# Shaping a minibinder for a class II aldolase/adducin family protein

The surface covered here belongs to a class II aldolase/adducin family protein from Methanomicrobiales. It comprises the amino-terminal tip and first helix, a helical stretch from the middle of the chain, and a helix near the carboxyl terminus. The binder, 65 residues long, lays three helices against it.

Target sequence: MHDIEFLNIGTRLHQEGLVSSVFGNLSRRVEGGFEITPTGSFLDVPARSVFVSDEGIAGTGASSEYRVHLQVYRRTDAAAIVHAHPPYSVALSLSRDTIIPADSEGKMLLPTIPVVDGEPGTDLLAENIGAALVSAPLVVARGHGTFARADTLVKGYILTAAAEHAARILSIAAASDF

Starting binder: MTSFDEIFDRFLKENGLPDFDSTLKDFQDRLDENDDDFDDETYEDFRELLAETDQVIRLFFSSLR

In silico complex, binder last:
Amino acid sequence: MHDIEFLNIGTRLHQEGLVSSVFGNLSRRVEGGFEITPTGSFLDVPARSVFVSDEGIAGTGASSEYRVHLQVYRRTDAAAIVHAHPPYSVALSLSRDTIIPADSEGKMLLPTIPVVDGEPGTDLLAENIGAALVSAPLVVARGHGTFARADTLVKGYILTAAAEHAARILSIAAASDF
Amino acid sequence: MTSFDEIFDRFLKENGLPDFDSTLKDFQDRLDENDDDFDDETYEDFRELLAETDQVIRLFFSSLR
Repeated sequence: MHDIEFLNIGTRLHQEGLVSSVFGNLSRRVEGGFEITPTGSFLDVPARSVFVSDEGIAGTGASSEYRVHLQVYRRTDAAAIVHAHPPYSVALSLSRDTIIPADSEGKMLLPTIPVVDGEPGTDLLAENIGAALVSAPLVVARGHGTFARADTLVKGYILTAAAEHAARILSIAAASDF
Repeated sequence: MTSFDEIFDRFLKENGLPDFDSTLKDFQDRLDENDDDFDDETYEDFRELLAETDQVIRLFFSSLR
């Protein structure tokens, strides 16, 4: 079955340049596990979700990053996860261990954005993201992308957009050399 | 629960805004009944869903001022 909630958020992520091509993935907690976008899918194209159980048994075609989502759902009360590749957030993560927004919305919504390490597709990355999201609603995987947890996908999108807006402002401020 | 969750939930309550869950379920049910075919009517309904979501997001950011 095509997942319309994923398509709604995936379409807006793509339109805003927060994901491109087949990058990024979305998931939603359901009874007994979670549903996740399939591997190789374009988030702005209708696609069927894939079930992953609480025990970590993934249906065929689940996103290659489903283990990250599993760690987050095991450690938090999150109901939705947004993984995106916002370029300014990713760029700042190359030189910072913590991103502190300077803009009013960022300060209000994301007072501290942790940055964590780990190679994509590894258990270490999944563990580090899961640990960071216990106490923060959004984390940046250094050089990779953002993971936001929320009780709805719309909220996960809002956090992702707020993080990228904050990162863009910080990047512009740093480049101005005042 | 994060401070953002509290801020957003308060925003929805104070503005009397509907939960998206019932709209999403109705849309999903129609799609499932049509063998997941995205015809022109489905795309028009989807564009309306995008616009409703845009309005909530815009109102939320306005409420932060």

All structures and changes in binding described here come from computation, not experiment. Edits always refer to the binder, and each variant is built from and compared with the template, the best design so far.

## Around the target's first helix

The first variant is Ile7Lys/Leu49Phe. Binder Ile7 grazes target Met108 and Leu109, while binder Leu49 rests on target Asn8. The pair is predicted to destabilize the complex severely, and the starting design remains the template. No reliable pose emerges. A charge beside nonpolar residues or a bulky ring beside target Asn8 could be responsible, but the two cannot be separated.

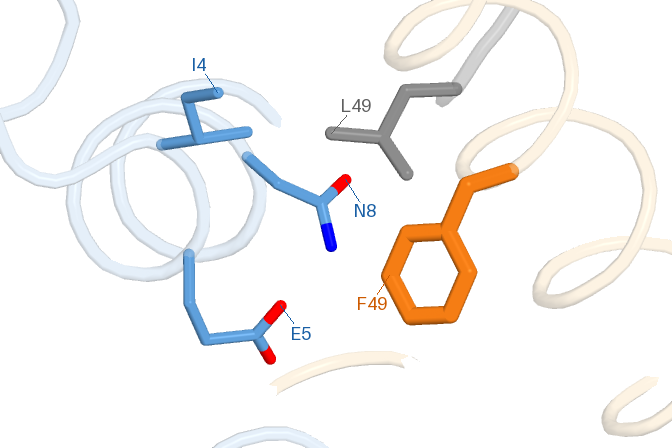
Leu49Phe beside target Ile4, Glu5 and Asn8, with the old side chain gray, the new one orange and target residues blue. The close-ups each come from a single predicted structure, whose polar contacts are dashed; the text goes by what most predictions agree on, which may be fewer bonds.

Thr53Val edits a threonine that hydrogen-bonds to target Asn8 and packs against target Arg12. Applied to the template, it disfavors binding in the model and is set aside. Valine keeps the Arg12 contact but has no hydroxyl for the hydrogen bond. Binder Leu49 also leaves target Asn8, and binder Ile57 leaves target Arg12. The likely cost is that nothing replaces the lost hold on Asn8.

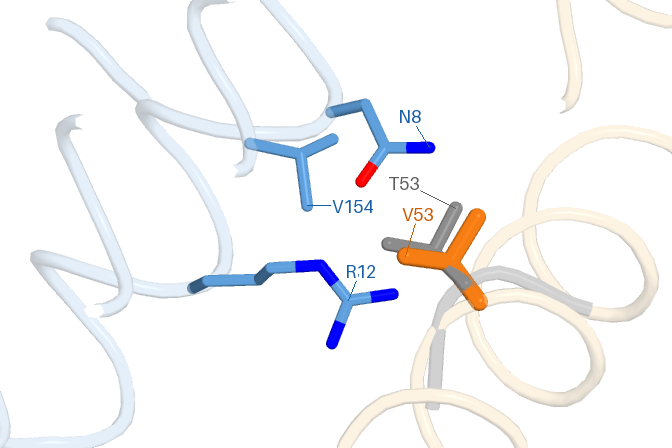
Thr53Val with target Asn8, Arg12 and Val154.

Gln28Leu/Phe38Asn changes two neighbors of target Ile4. Binder Gln28 hydrogen-bonds to the backbone of target His2 and Ile4, and binder Phe38 packs on target Ile4, Leu7 and Pro46. Predicted binding is worse, so the template stands. Leu28 only brushes target Glu5, and Asn38 finds no lasting partner. Either the lost hydrogen bonds or the lost aromatic cover could explain the decline.

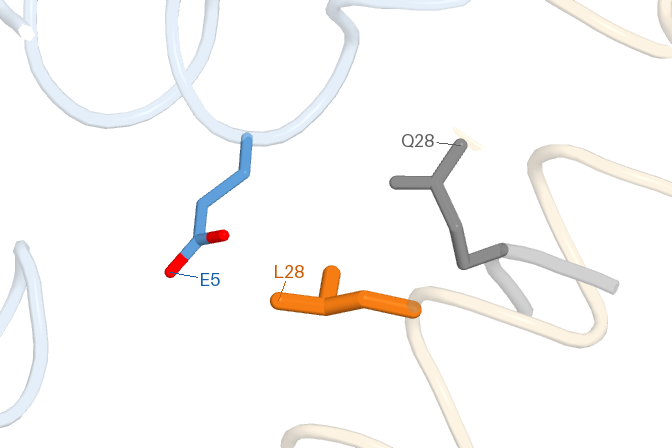
Gln28Leu near target Glu5, with the old binder superimposed on the new pose.

In Asp9Ile/Phe46Tyr, the outgoing aspartate forms a salt bridge with target Lys155, though it lies near the like charge of target Asp151. The outgoing phenylalanine covers target Ile4, Leu7 and Asn8. With both edits in place, computed binding falls sharply, and neither is kept. The variant has no dependable pose, so its contacts cannot assign the blame.

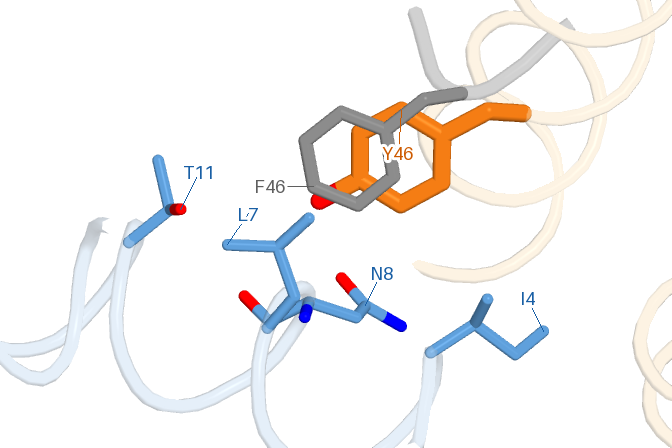
Phe46Tyr among target Ile4, Leu7, Asn8 and Thr11.

## Binder helices 2 and 3

Asp21Gln/Glu33Ala removes two acids from helix 2, neither in steady contact with the target. It is predicted to enhance affinity and becomes the template. Gln21 now packs on target Thr152, while Ala33 makes no lasting contact. The new packing may help, as may carrying less negative charge near a surface that includes target Glu5 and Asp151. Neither edit can claim the gain alone.

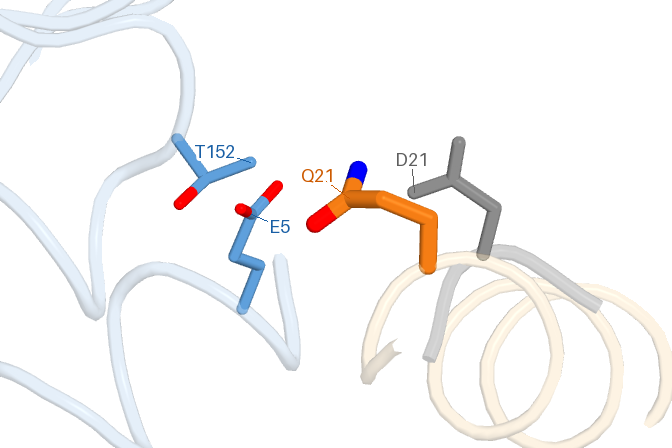
Asp21Gln with target Glu5 and Thr152.

Phe46Tyr is next tested by itself, adding a hydroxyl to the ring that covers target Ile4, Leu7 and Asn8. The modelled interaction suffers, and phenylalanine stays. Tyrosine keeps that packing and adds hydrogen bonds to target Thr11 and the backbone of target Leu7. However, binder Phe38 loses target Leu7 and Pro46, and binder Leu49 loses target Asn8. Accommodating the hydroxyl seems to cost more in neighboring packing than its bonds repay.

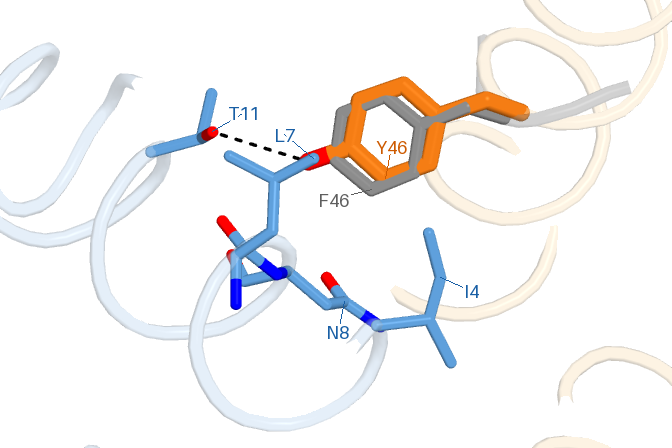
Phe46Tyr with target Ile4, Leu7, Asn8 and Thr11.

Leu24Phe/Phe46Tyr combines the same edit with enlargement of a leucine that touches target Glu5. The pair is predicted to destabilize the complex and is dropped. Phe24 reaches target Glu5, Asn8 and Val154, and Tyr46 hydrogen-bonds to target Thr11 and the backbone of target Leu7 and Asn8. Again binder Phe38 leaves target Pro46 and binder Leu49 leaves target Asn8. Since tyrosine is unfavorable alone, this result says little about Phe24.

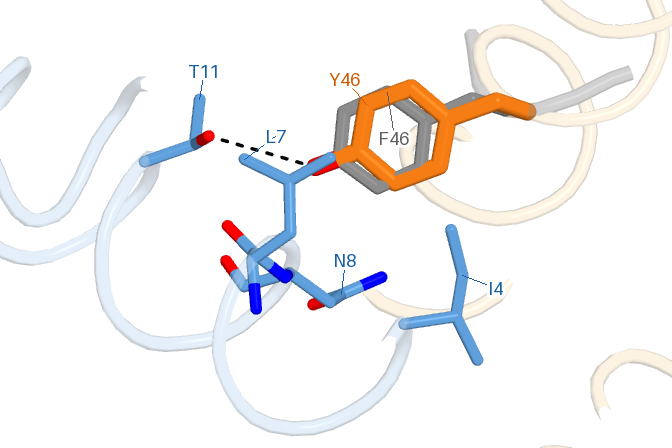
Phe46Tyr, made together with Leu24Phe, beside target Ile4, Leu7, Asn8 and Thr11.

Thr53Ile/Arg65Leu replaces the threonine that bonds to target Asn8 and packs on it and Arg12, along with a terminal arginine that only skims target Glu105 in this template. The pair disfavors predicted binding and is not adopted. Ile53 barely reaches Asn8, and Leu65 barely reaches Glu105. Binder Leu49 and Ile57 lose the same contacts as with Thr53Val, which suggests another uncompensated loss around target Asn8, although removing the arginine may contribute.

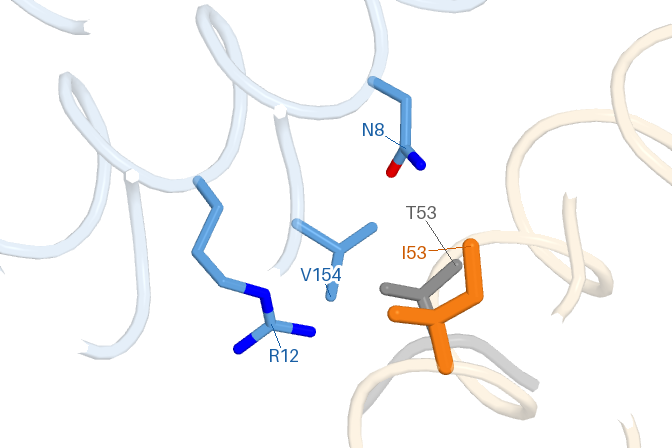
Thr53Ile with target Asn8, Arg12 and Val154.

## The binder's amino terminus and the central contacts

Phe4Ala/Phe60Ser removes two rings. Binder Phe4 lies against target Leu109, Lys155, Ile158 and Leu159, and binder Phe60 against target Leu109 and Ile158. Computed binding is far worse, and the template is retained. No trustworthy pose is found. Stripping both rings probably leaves this largely nonpolar patch poorly covered, but it does not show that each is indispensable.

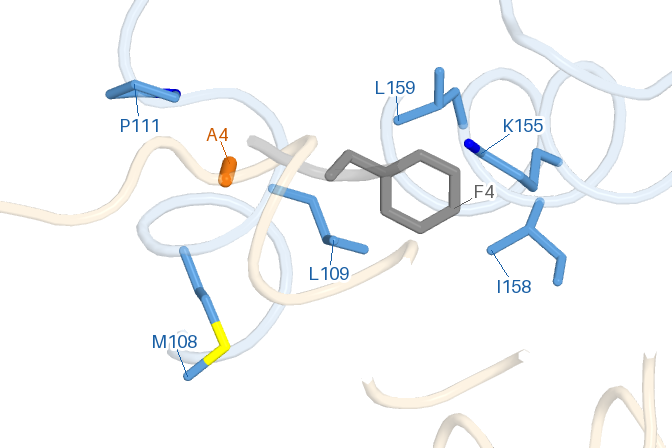
Phe4Ala with target Met108, Leu109, Pro111, Lys155, Ile158 and Leu159.

Met1Ser alters the binder's first residue, whose backbone hydrogen-bonds to target Asp77. Predicted binding stays about level, and the edit is not carried forward. Serine makes the same bond, as expected for a contact that does not use the side chain.

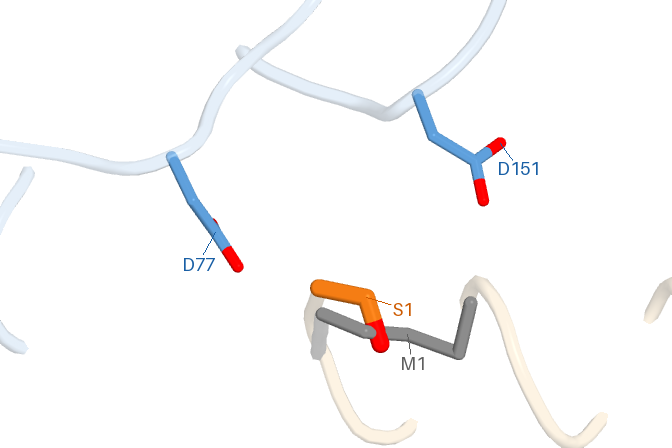
Met1Ser with target Asp77 and Asp151.

Leu24Phe/Thr53Val brings together two edits seen earlier. In the template, binder Leu24 touches target Glu5, and binder Thr53 bonds to target Asn8 and packs on it and Arg12. The pair is predicted to enhance affinity and becomes the template. Phe24 spans target Glu5, Asn8 and Val154, while Val53 keeps only Arg12. Binder Leu31, Phe38 and Leu49 lose packing on target His2, Pro46 and Asn8, respectively.

Thr53Val was unfavorable alone, so the ring plausibly compensates by covering target Asn8 from another side. This remains an inference, because Leu24Phe is never tested alone and the template has changed since Thr53Val was.

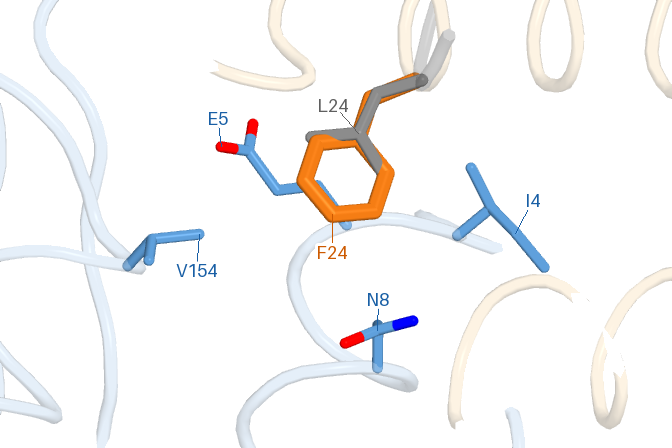
Leu24Phe with target Ile4, Glu5, Asn8 and Val154.

Phe4Val shrinks the side chain that packs on target Leu109, Lys155, Ile158 and Leu159, this time with binder Phe60 intact. The computed interaction benefits, and the variant becomes the template. Valine retains Leu109 and Leu159. Next to it, binder Asp5 gains packing on target Asp151, a hydrogen bond to that residue's backbone, and another from its own backbone to target Lys155. A smaller nonpolar side chain probably lets helix 1 settle closer. The earlier Phe4Ala/Phe60Ser result may therefore reflect the loss of Phe60, or alanine being too small.

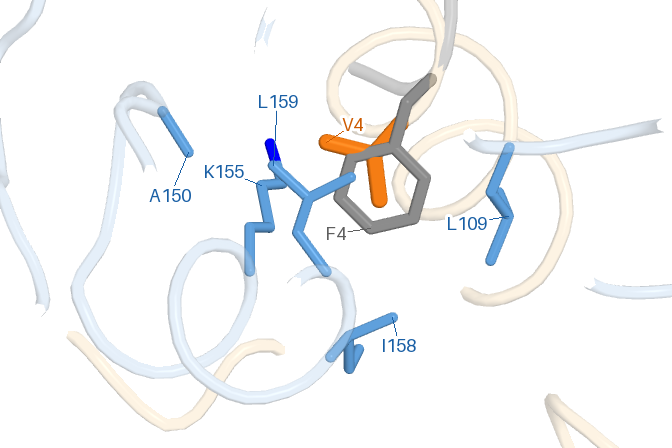
Phe4Val with target Leu109, Ala150, Lys155, Ile158 and Leu159.

## The margins of the interface

Leu49Asn places an amide where leucine now only grazes target Asn8. It is predicted to destabilize the complex and is set aside. Asn49 does hydrogen-bond to Asn8, and binder Phe20, Leu31 and Phe38 gain packing on target Val154, His2 and Pro46, respectively. These contacts do not explain the decline. One possibility is that asparagine supports helix 3 less well than leucine.

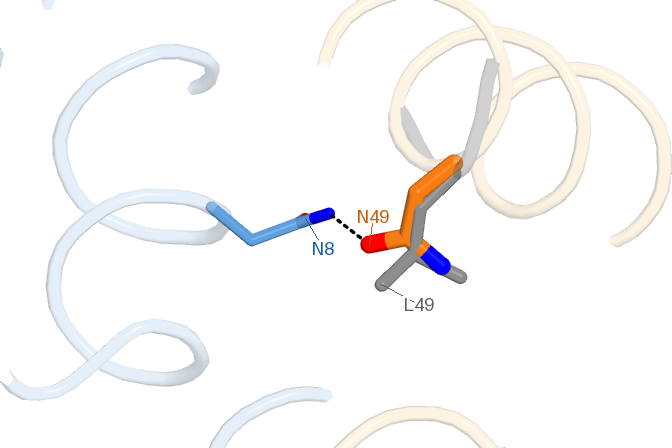
Leu49Asn beside target Asn8.

Gln55Arg adds a positive charge at a position with no steady target contact. The edit is roughly binding-neutral in the model, so the template stands. Arginine finds no partner either, which probably explains the indifference. Binder Ile7 loses target Met108, and binder Asp36 loses its bonds to the backbone of target Met1 and His2, with little apparent cost.

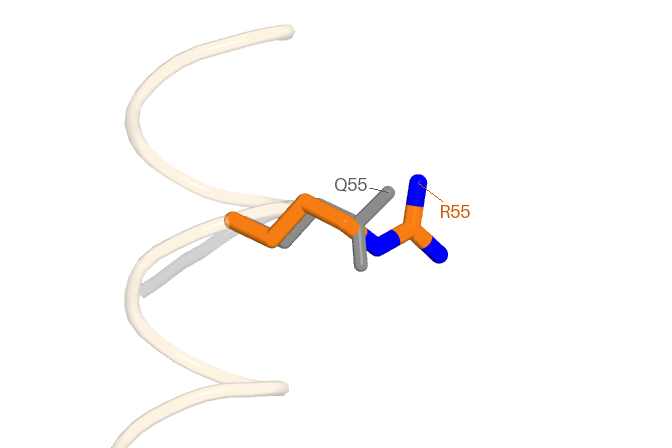
Gln55Arg, with no target residue close enough to be drawn.

Leu31Tyr enlarges a residue that lightly touches target His2. Predicted binding is worse, and leucine is kept. Tyrosine hydrogen-bonds to His2 and packs on it and target Ile4, while binder Asp36 loses its bond to the His2 backbone and binder Ile7 loses target Met108. The ring may crowd the target's tip, but Gln55Arg tolerates similar losses, so the cause is uncertain.

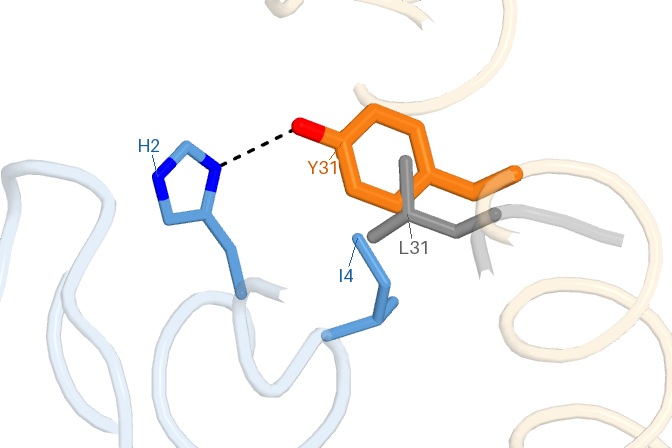
Leu31Tyr with target His2 and Ile4.

## The interface as a whole

The best design carries Phe4Val/Asp21Gln/Leu24Phe/Glu33Ala/Thr53Val. It is predicted to bind far better than the starting design, and its interface is modelled with confidence.

Final binder: MTSVDEIFDRFLKENGLPDFQSTFKDFQDRLDANDDDFDDETYEDFRELLAEVDQVIRLFFSSLR

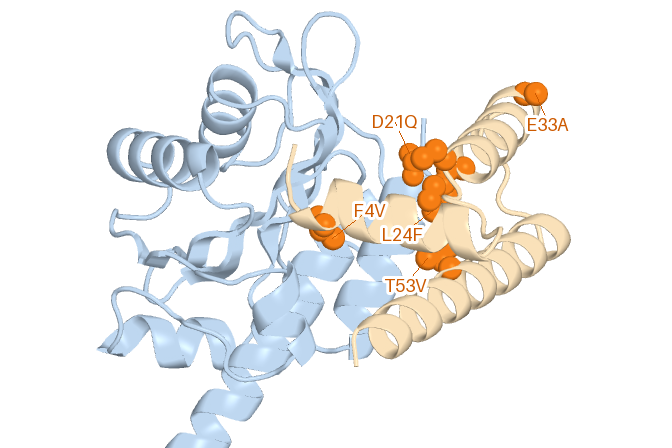
The whole final complex, with the target pale blue, the binder pale orange and side chains that differ from the start shown as orange spheres.

The predictions favor nonpolar cover over two patches. Around target Leu109, Ile158 and Leu159, this comes from binder Phe8, Ile57, Phe60, Phe61 and Leu64, with valine preferred to phenylalanine at position 4. On the target's first helix, binder Phe27, Phe38, Phe46 and Leu50 cover Ile4, Leu7, Asn8 and Thr11. Phenylalanine at binder position 24 bridges target Asn8 and Val154, and valine at 53 is favored only in its company.

Polar contacts border these patches. Binder Gln21 bonds to target Glu5, and binder Asp5, Gln28 and Asp36 bond to the target's backbone. Binder Asp9, Asp36, Asp54 and Arg65 pair with target Lys155, Arg48, Arg12 and Glu105, respectively. Most of these roles rest on the modelled structure and were not tested singly.

The predictions favor neutral residues at binder positions 21 and 33, taken together, and are indifferent to the edits tried at 1 and 55. They argue against stripping positions 4 and 60 together, or 28 and 38 together, and against the pairs Ile7Lys/Leu49Phe and Asp9Ile/Phe46Tyr. They also disfavor tyrosine at 31 or 46 and asparagine at 49, each of which adds hydrogen bonding yet lowers predicted affinity.